A protein surface that combines an exposed strand edge, nonpolar side chains and charged loops asks a binder to satisfy backbone hydrogen bonding, shape and electrostatics at once. The site considered here, on 8-oxo-dGTP diphosphatase from Gammaproteobacteria, is such a surface. All structures and outcomes below are computational predictions, and real binding may differ.

The target has the sequence: MKKSINVAAAIIYVDGQFLLSKRKAEQHQGNKWEFPGGKIDGEESVEQALVRELKEELGITVNQQQPFISLEFEYPEKHVSLHFQLVTQFMGQESGKEGQLVQWFNHDEIQTLEFPDANLPVLEKIKTLR

The starting design is a minibinder of 68 residues: SELARMEGAVEDAVEEFEAENPATATFTAEQEEDGTGRVDFTIDPDPGMSQDDAERAFIDILISNFIN

This is the structural model for those sequences.
Amino acid sequence: MKKSINVAAAIIYVDGQFLLSKRKAEQHQGNKWEFPGGKIDGEESVEQALVRELKEELGITVNQQQPFISLEFEYPEKHVSLHFQLVTQFMGQESGKEGQLVQWFNHDEIQTLEFPDANLPVLEKIKTLR
Amino acid sequence: SELARMEGAVEDAVEEFEAENPATATFTAEQEEDGTGRVDFTIDPDPGMSQDDAERAFIDILISNFIN
Repeated sequence: MKKSINVAAAIIYVDGQFLLSKRKAEQHQGNKWEFPGGKIDGEESVEQALVRELKEELGITVNQQQPFISLEFEYPEKHVSLHFQLVTQFMGQESGKEGQLVQWFNHDEIQTLEFPDANLPVLEKIKTLR
Repeated sequence: SELARMEGAVEDAVEEFEAENPATATFTAEQEEDGTGRVDFTIDPDPGMSQDDAERAFIDILISNFIN
């Protein structure tokens, strides 16, 4: 029986704009932009984990989310799933609860940002949003 | 293409993993019709490193290269 590791991440898209956070300069891969998220704990669903993570990281309560892209990584003894969820509605005032910079970007702006290369497939798929 | 970009990102993770660990990794990747990306790994640790430890080390690198 393979062990499963599941991770949830948010693509927050409201009124044609994306909300992202930036790693601090002193952190590993500092100054790069990132999608908020984390590991799914215990018996949580993907949706439940995302609500918890976004409350912790941004102070917001997610109202609407849907599957957007999944990446599956198979190993001999483990399976890893990354679930990117499109978040289209939330309540609360977003802020960097961990001290990170948070900022809104439109479609053109987000494509100019420095992301880890691993996020390039996600950045390609978000072009399909209008 | 999305598949080519995914393969590039995985190759970078493999290179980082092999530089830091006594193990080798190879993979195959494909994208399913629903947009799901899938990668199958073979992880071959050197003597003295367990399969479980090698897979865990690689997974940590991979996750950090996709999301925070």

The binder's second strand pairs with target Ser70, Glu72 and Glu74. Its first helix lies against target Ala118, Leu120 and Glu124, and its second helix crosses the target's sheet. Each variant makes one edit to the binder and is compared with the best design so far.

Arg5 to Leu, in the first helix, gives a large predicted gain. The arginine lies against target Leu120 and forms a salt bridge with Glu124. Leucine gives up the salt bridge but touches both residues and adds Pro121, suggesting that nonpolar packing is worth more here than the ion pair. The edit is carried forward.

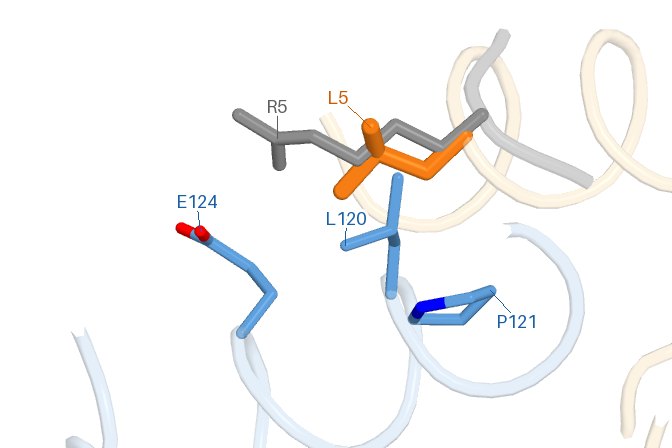
Binder Arg5 to Leu, with the old side chain in gray, the new one in orange, and target Leu120, Pro121 and Glu124 in blue. Only one of the repeated predictions is pictured each time, with dashes for its possible hydrogen bonds; a bond that most other predictions lack is treated as absent in the text.

Phe66 to Leu, in the second helix, is predicted to be very damaging. The ring sits among target Leu71, Phe73, Leu82, Phe84 and Ala118. Leucine no longer reaches Leu71 or Phe84, and probably leaves this hydrophobic pocket underfilled.

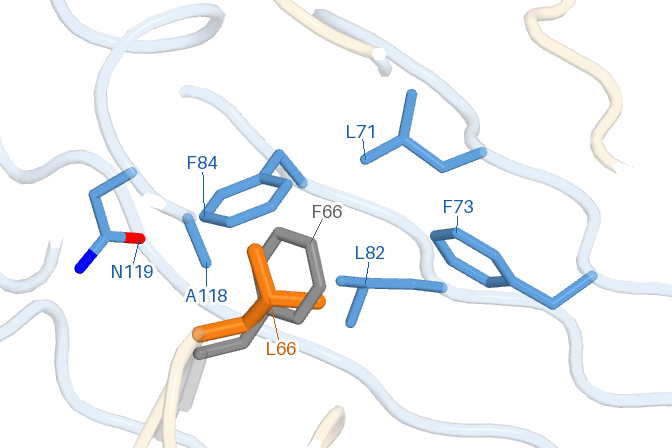
Phe66 to Leu among target Leu71, Phe73, Leu82 and Phe84.

Phe66 to Ile also brings a large predicted loss. Isoleucine retains target Phe84 but, like leucine, misses Leu71. Both preserve the backbone hydrogen bond to target Asn119, so the likely deficit is the reach and breadth of the aromatic ring.

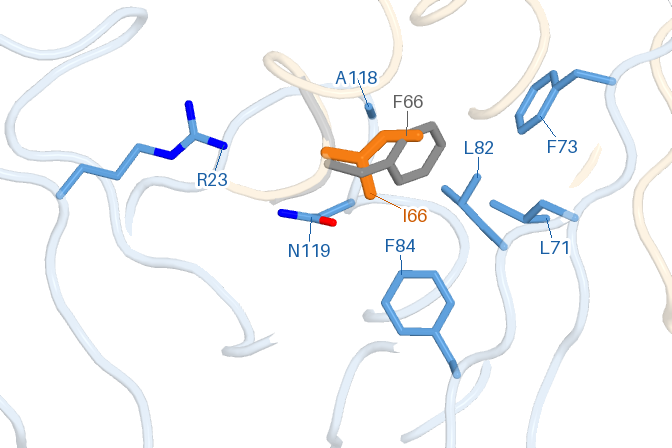
Phe66 to Ile among target Leu71, Phe73, Leu82 and Phe84.

With Phe41 to Val, in the second strand, predicted affinity decreases. Phenylalanine contacts target Phe73 and Tyr75 while its backbone pairs with Glu74. Valine maintains the pairing and the Tyr75 contact, but appears too short to span both aromatic rings.

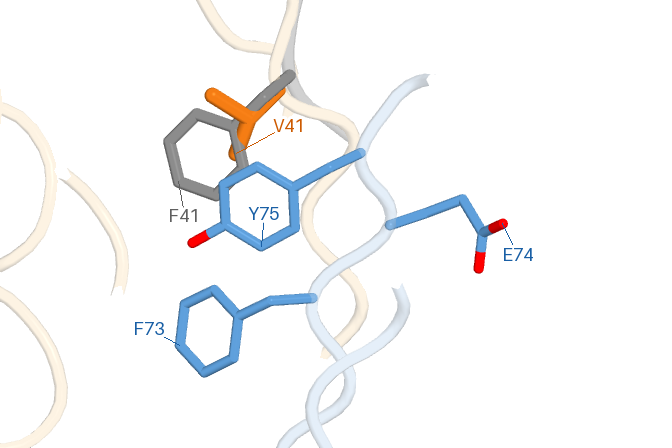
Phe41 to Val beside target Phe73, Glu74 and Tyr75.

Glu16 to Thr, in the first helix, is predicted to be very harmful. In the best design so far, the glutamate rests against target His28 and hydrogen bonds to it. The shorter threonine finds no consistent partner, and binder Phe66 loses its backbone bond to target Asn119. Either loss could contribute.

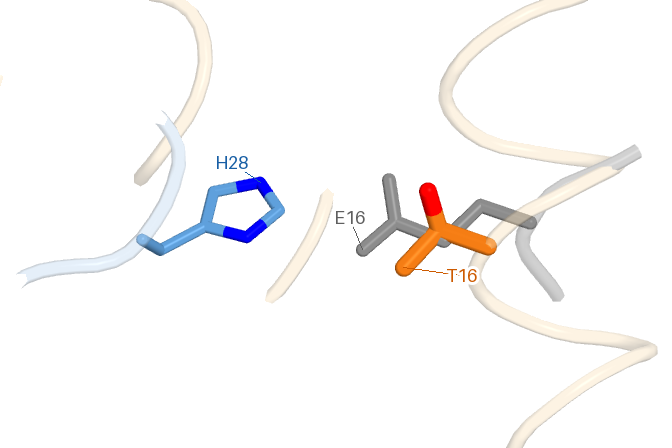
Glu16 to Thr near target His28.

Arg56 to Phe, in the second helix, is predicted to be harmless, with no clear benefit. Arginine only grazes target Lys78, whereas the ring lies against Lys3 and Lys78. Contact with such flexible side chains may be worth little, and the edit is not kept.

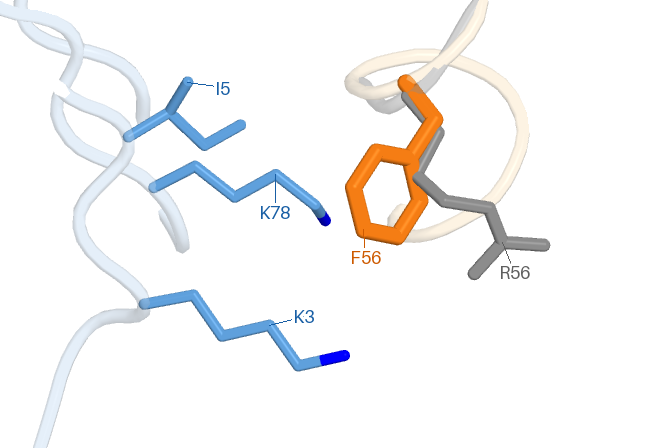
Arg56 to Phe with target Lys3, Ile5 and Lys78.

Asp52 to Gln, also in the second helix, produces a predicted loss. Aspartate forms a salt bridge with target Lys78 while sitting near the like charge of Glu77. Neutral glutamine hardly engages either, which suggests that the attraction outweighs the repulsion.

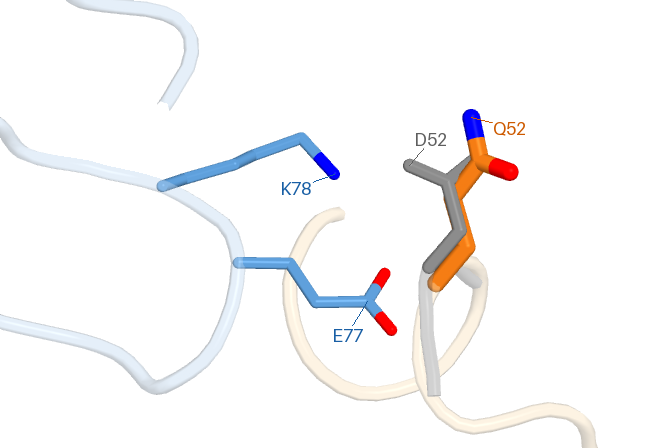
Asp52 to Gln near target Glu77 and Lys78.

When Glu55 is changed to Trp, a turn further along the helix, predicted affinity decreases sharply. Glutamate fits against the target segment from Tyr75 to Lys78 and hydrogen bonds to the backbone of Glu77 and Lys78. The tryptophan cannot be placed reliably, so its contacts are unknown, but an indole cannot accept hydrogen bonds as a carboxylate does.

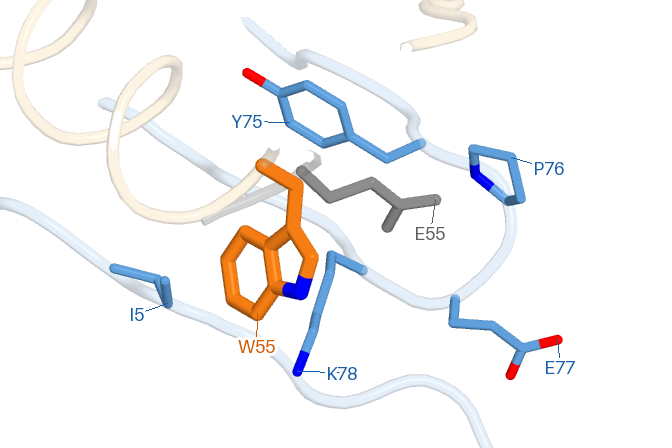
Glu55 to Trp with target Tyr75, Pro76, Glu77 and Lys78.

Ala13 to Ile, in the first helix, is predicted to be helpful. Alanine has no persistent contact with the target, and isoleucine only brushes target Ala118, so direct contacts do little to explain the result. The binder may settle differently, since its Leu62 now meets target Val80 and its Ile67 meets target Gly37. The edit is carried forward alongside Leu5.

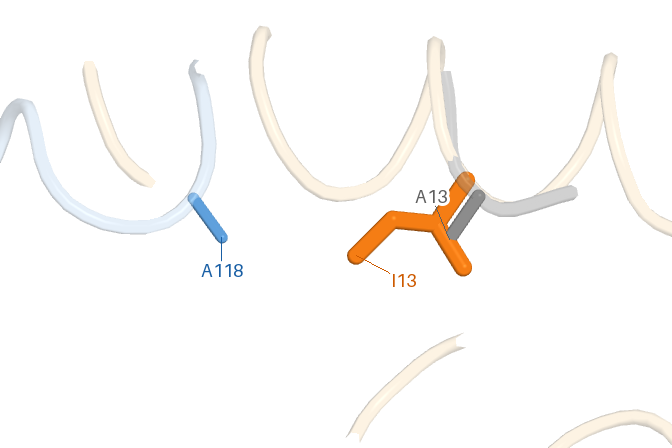
Ala13 to Ile near target Ala118.

Val39 to His, in the second strand, is predicted to be harmful. Both residues pair with the backbone of target Glu72 and Glu74 and touch Phe73, and histidine adds a hydrogen bond to the Glu72 backbone. However, binder Thr36 and Gly37 lose their contacts with target Ser70, so the bulkier, more polar ring may disturb the neighbouring stretch of strand.

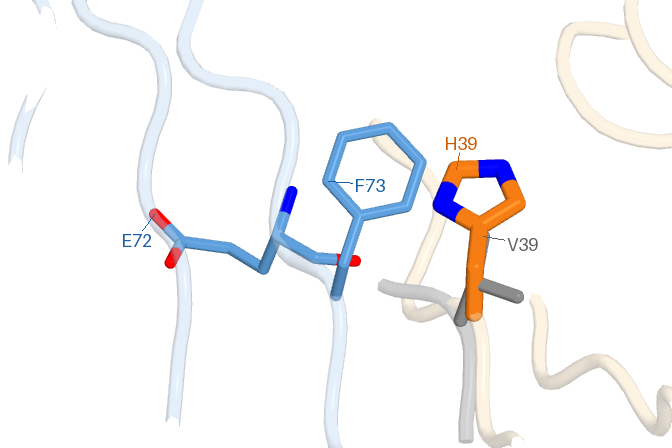
Val39 to His beside target Glu72 and Phe73.

Phe41 to Tyr leads to a predicted loss. Tyrosine preserves the contacts with target Phe73 and Tyr75 and adds packing against Glu74, so the local contacts offer no clear cause. The hydroxyl may be costly to accommodate, and elsewhere binder Leu5 and Gln51 part from target Leu120 and Glu77, respectively.

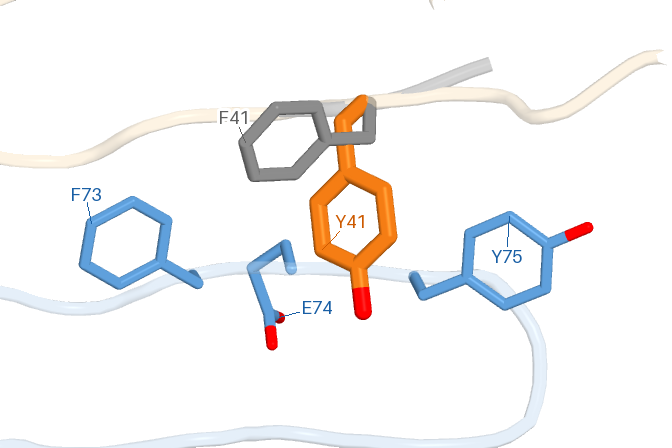
Phe41 to Tyr beside target Phe73, Glu74 and Tyr75.

Val39 to Gly is predicted to be very damaging. Backbone pairing with target Glu72 and Glu74 survives, but the position no longer covers Phe73, and glycine generally destabilizes strands. Taken with the histidine variant, this points to a preference for a compact, branched, nonpolar side chain.

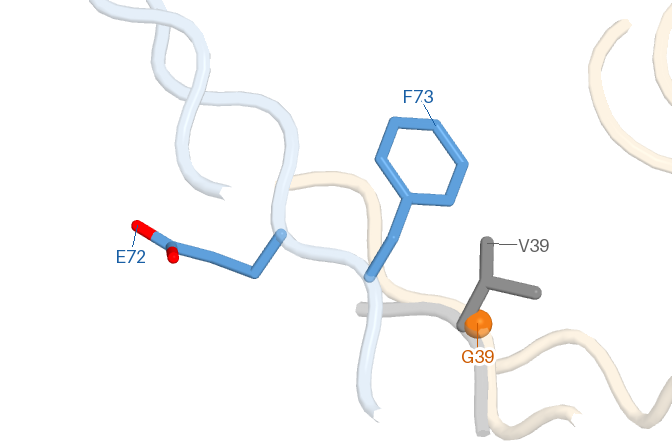
Val39 to Gly beside target Glu72 and Phe73.

Glu55 to Gly causes a large predicted loss. The hydrogen bonds to the backbone of target Glu77 and Lys78 disappear, leaving only a glancing contact with Tyr75. Glycine may also weaken the helix, but the similar outcome with tryptophan suggests that the glutamate's specific interactions matter.

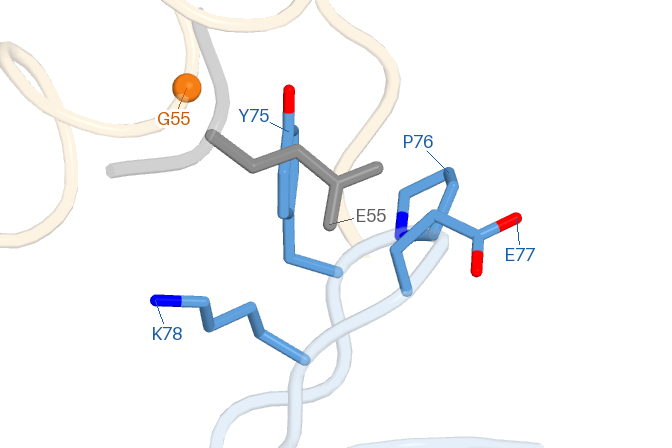
Glu55 to Gly with target Tyr75, Pro76, Glu77 and Lys78.

Gly37 to Asp, in the binder's second strand, is predicted to be tolerated, leaving the design about level. Aspartate retains glycine's backbone pairing with target Ser70 and Glu72 and adds contact with Leu71. The cost of placing a charge against leucine may cancel the added packing, and the edit is not kept.

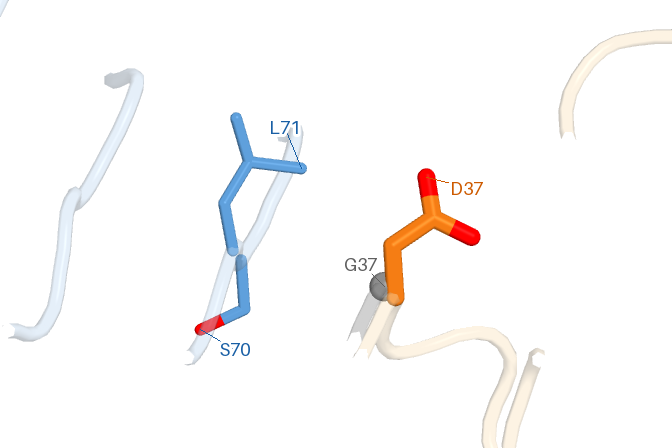
Binder Gly37 to Asp beside target Ser70 and Leu71.

With Gln51 to Lys, in the second helix, predicted affinity decreases. Glutamine leans on target Glu77, whereas lysine makes no lasting contact despite its complementary charge. The lost packing may account for the result, since no salt bridge forms at this position to replace it.

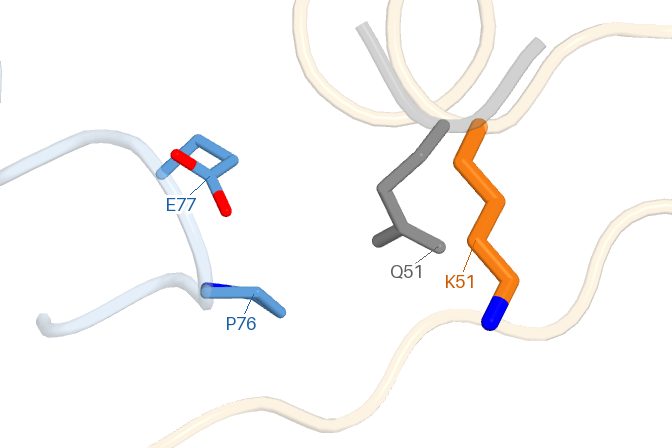
Gln51 to Lys near target Pro76 and Glu77.

Gly37 to Ile is predicted to be advantageous. The backbone pairing with target Ser70 and Glu72 holds, and the new side chain reaches both Leu71 and Pro121. Unlike aspartate, isoleucine matches these nonpolar partners and favors a strand conformation, which plausibly explains the difference. The edit is carried forward with Leu5 and Ile13.

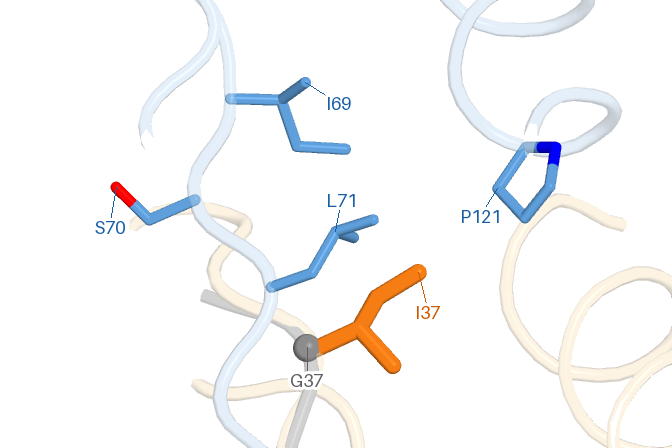
Binder Gly37 to Ile with target Ile69, Ser70, Leu71 and Pro121.

Ile63 to Met, in the second helix, leaves predicted affinity essentially unchanged. Isoleucine sits against target Ile5 and Val80, while methionine only skims these and Val7. The position seems to allow some latitude in nonpolar shape, and isoleucine is retained.

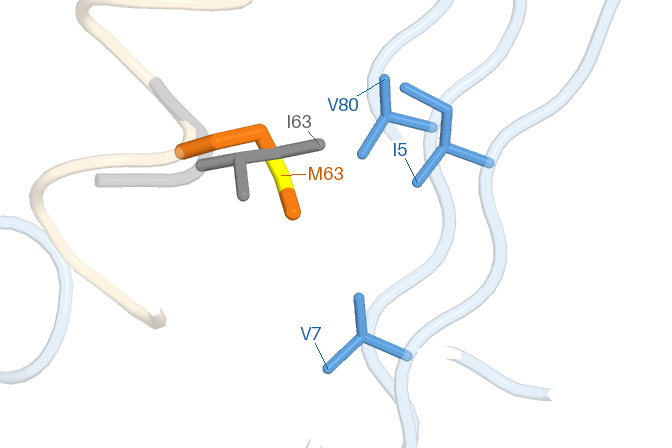
Ile63 to Met near target Ile5, Val7 and Val80.

Thr36 to Trp, in the second strand, is predicted to be very harmful. Either residue touches target Ser70, so the explanation probably lies elsewhere. Binder Ile37, Leu62 and Ile63 lose contact with target Pro121, Val80 and Ile5, respectively, as though the large ring shifts the binder on its site.

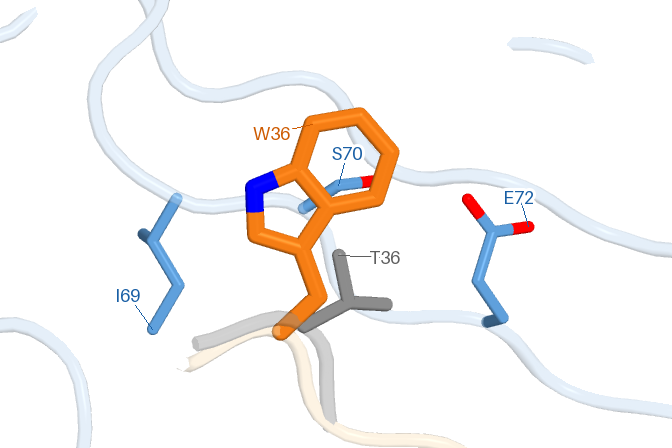
Thr36 to Trp beside target Ile69, Ser70 and Glu72.

Phe41 to Arg results in a large predicted loss. Arginine stays against target Tyr75 and hydrogen bonds to it, but target Phe73 loses contact with both this position and binder Phe66. A flexible, charged side chain appears poorly suited to this aromatic cluster.

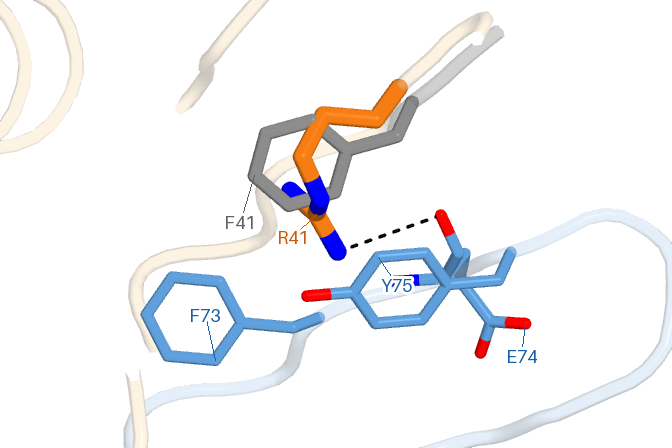
Phe41 to Arg beside target Phe73, Glu74 and Tyr75.

The best design overall combines Arg5 to Leu, Ala13 to Ile and Gly37 to Ile. It shows a large predicted gain over the start, and its interface is modelled with confidence.

Its sequence is: SELALMEGAVEDIVEEFEAENPATATFTAEQEEDGTIRVDFTIDPDPGMSQDDAERAFIDILISNFIN

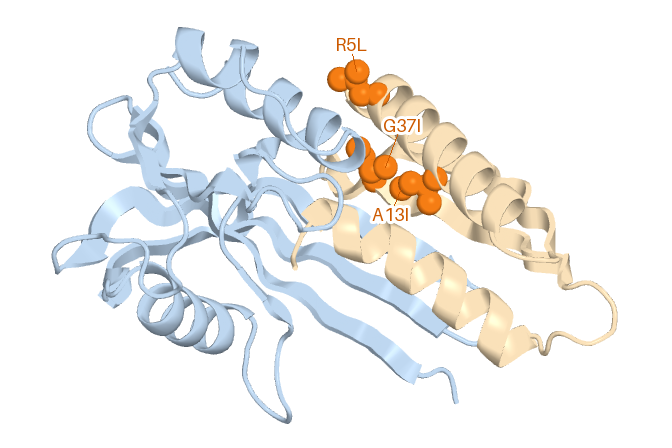
The final complex, with the target in pale blue, the binder in pale orange, and side chains that differ from the start as orange spheres.

For this target, the predictions favor a binder that pairs with the strand edge from Ser70 to Glu74 and covers the adjoining nonpolar surface with closely fitting side chains. They favor phenylalanine at binder position 66, reaching target Leu71 and Phe84, and at position 41, spanning target Phe73 and Tyr75. Valine suits position 39, while leucine at 5 and isoleucine at 37 converge on target Pro121. Isoleucine is also preferred to alanine at 13, for less evident reasons.

Around target Glu77 and Lys78, the favored binder residues are polar: Glu55 for hydrogen bonds to the backbone, Asp52 for its salt bridge, and Gln51 for packing. Glutamate is preferred to threonine at 16, although its contact with target His28 is not a steady feature of the final model. Positions 56 and 63 accept the substitutions tried. The predictions argue against shrinking either phenylalanine, adding a hydroxyl or positive charge at 41, placing glycine or histidine at 39, putting tryptophan at 36, and removing the carboxylates at 52 and 55, even though both lie near an acidic target residue.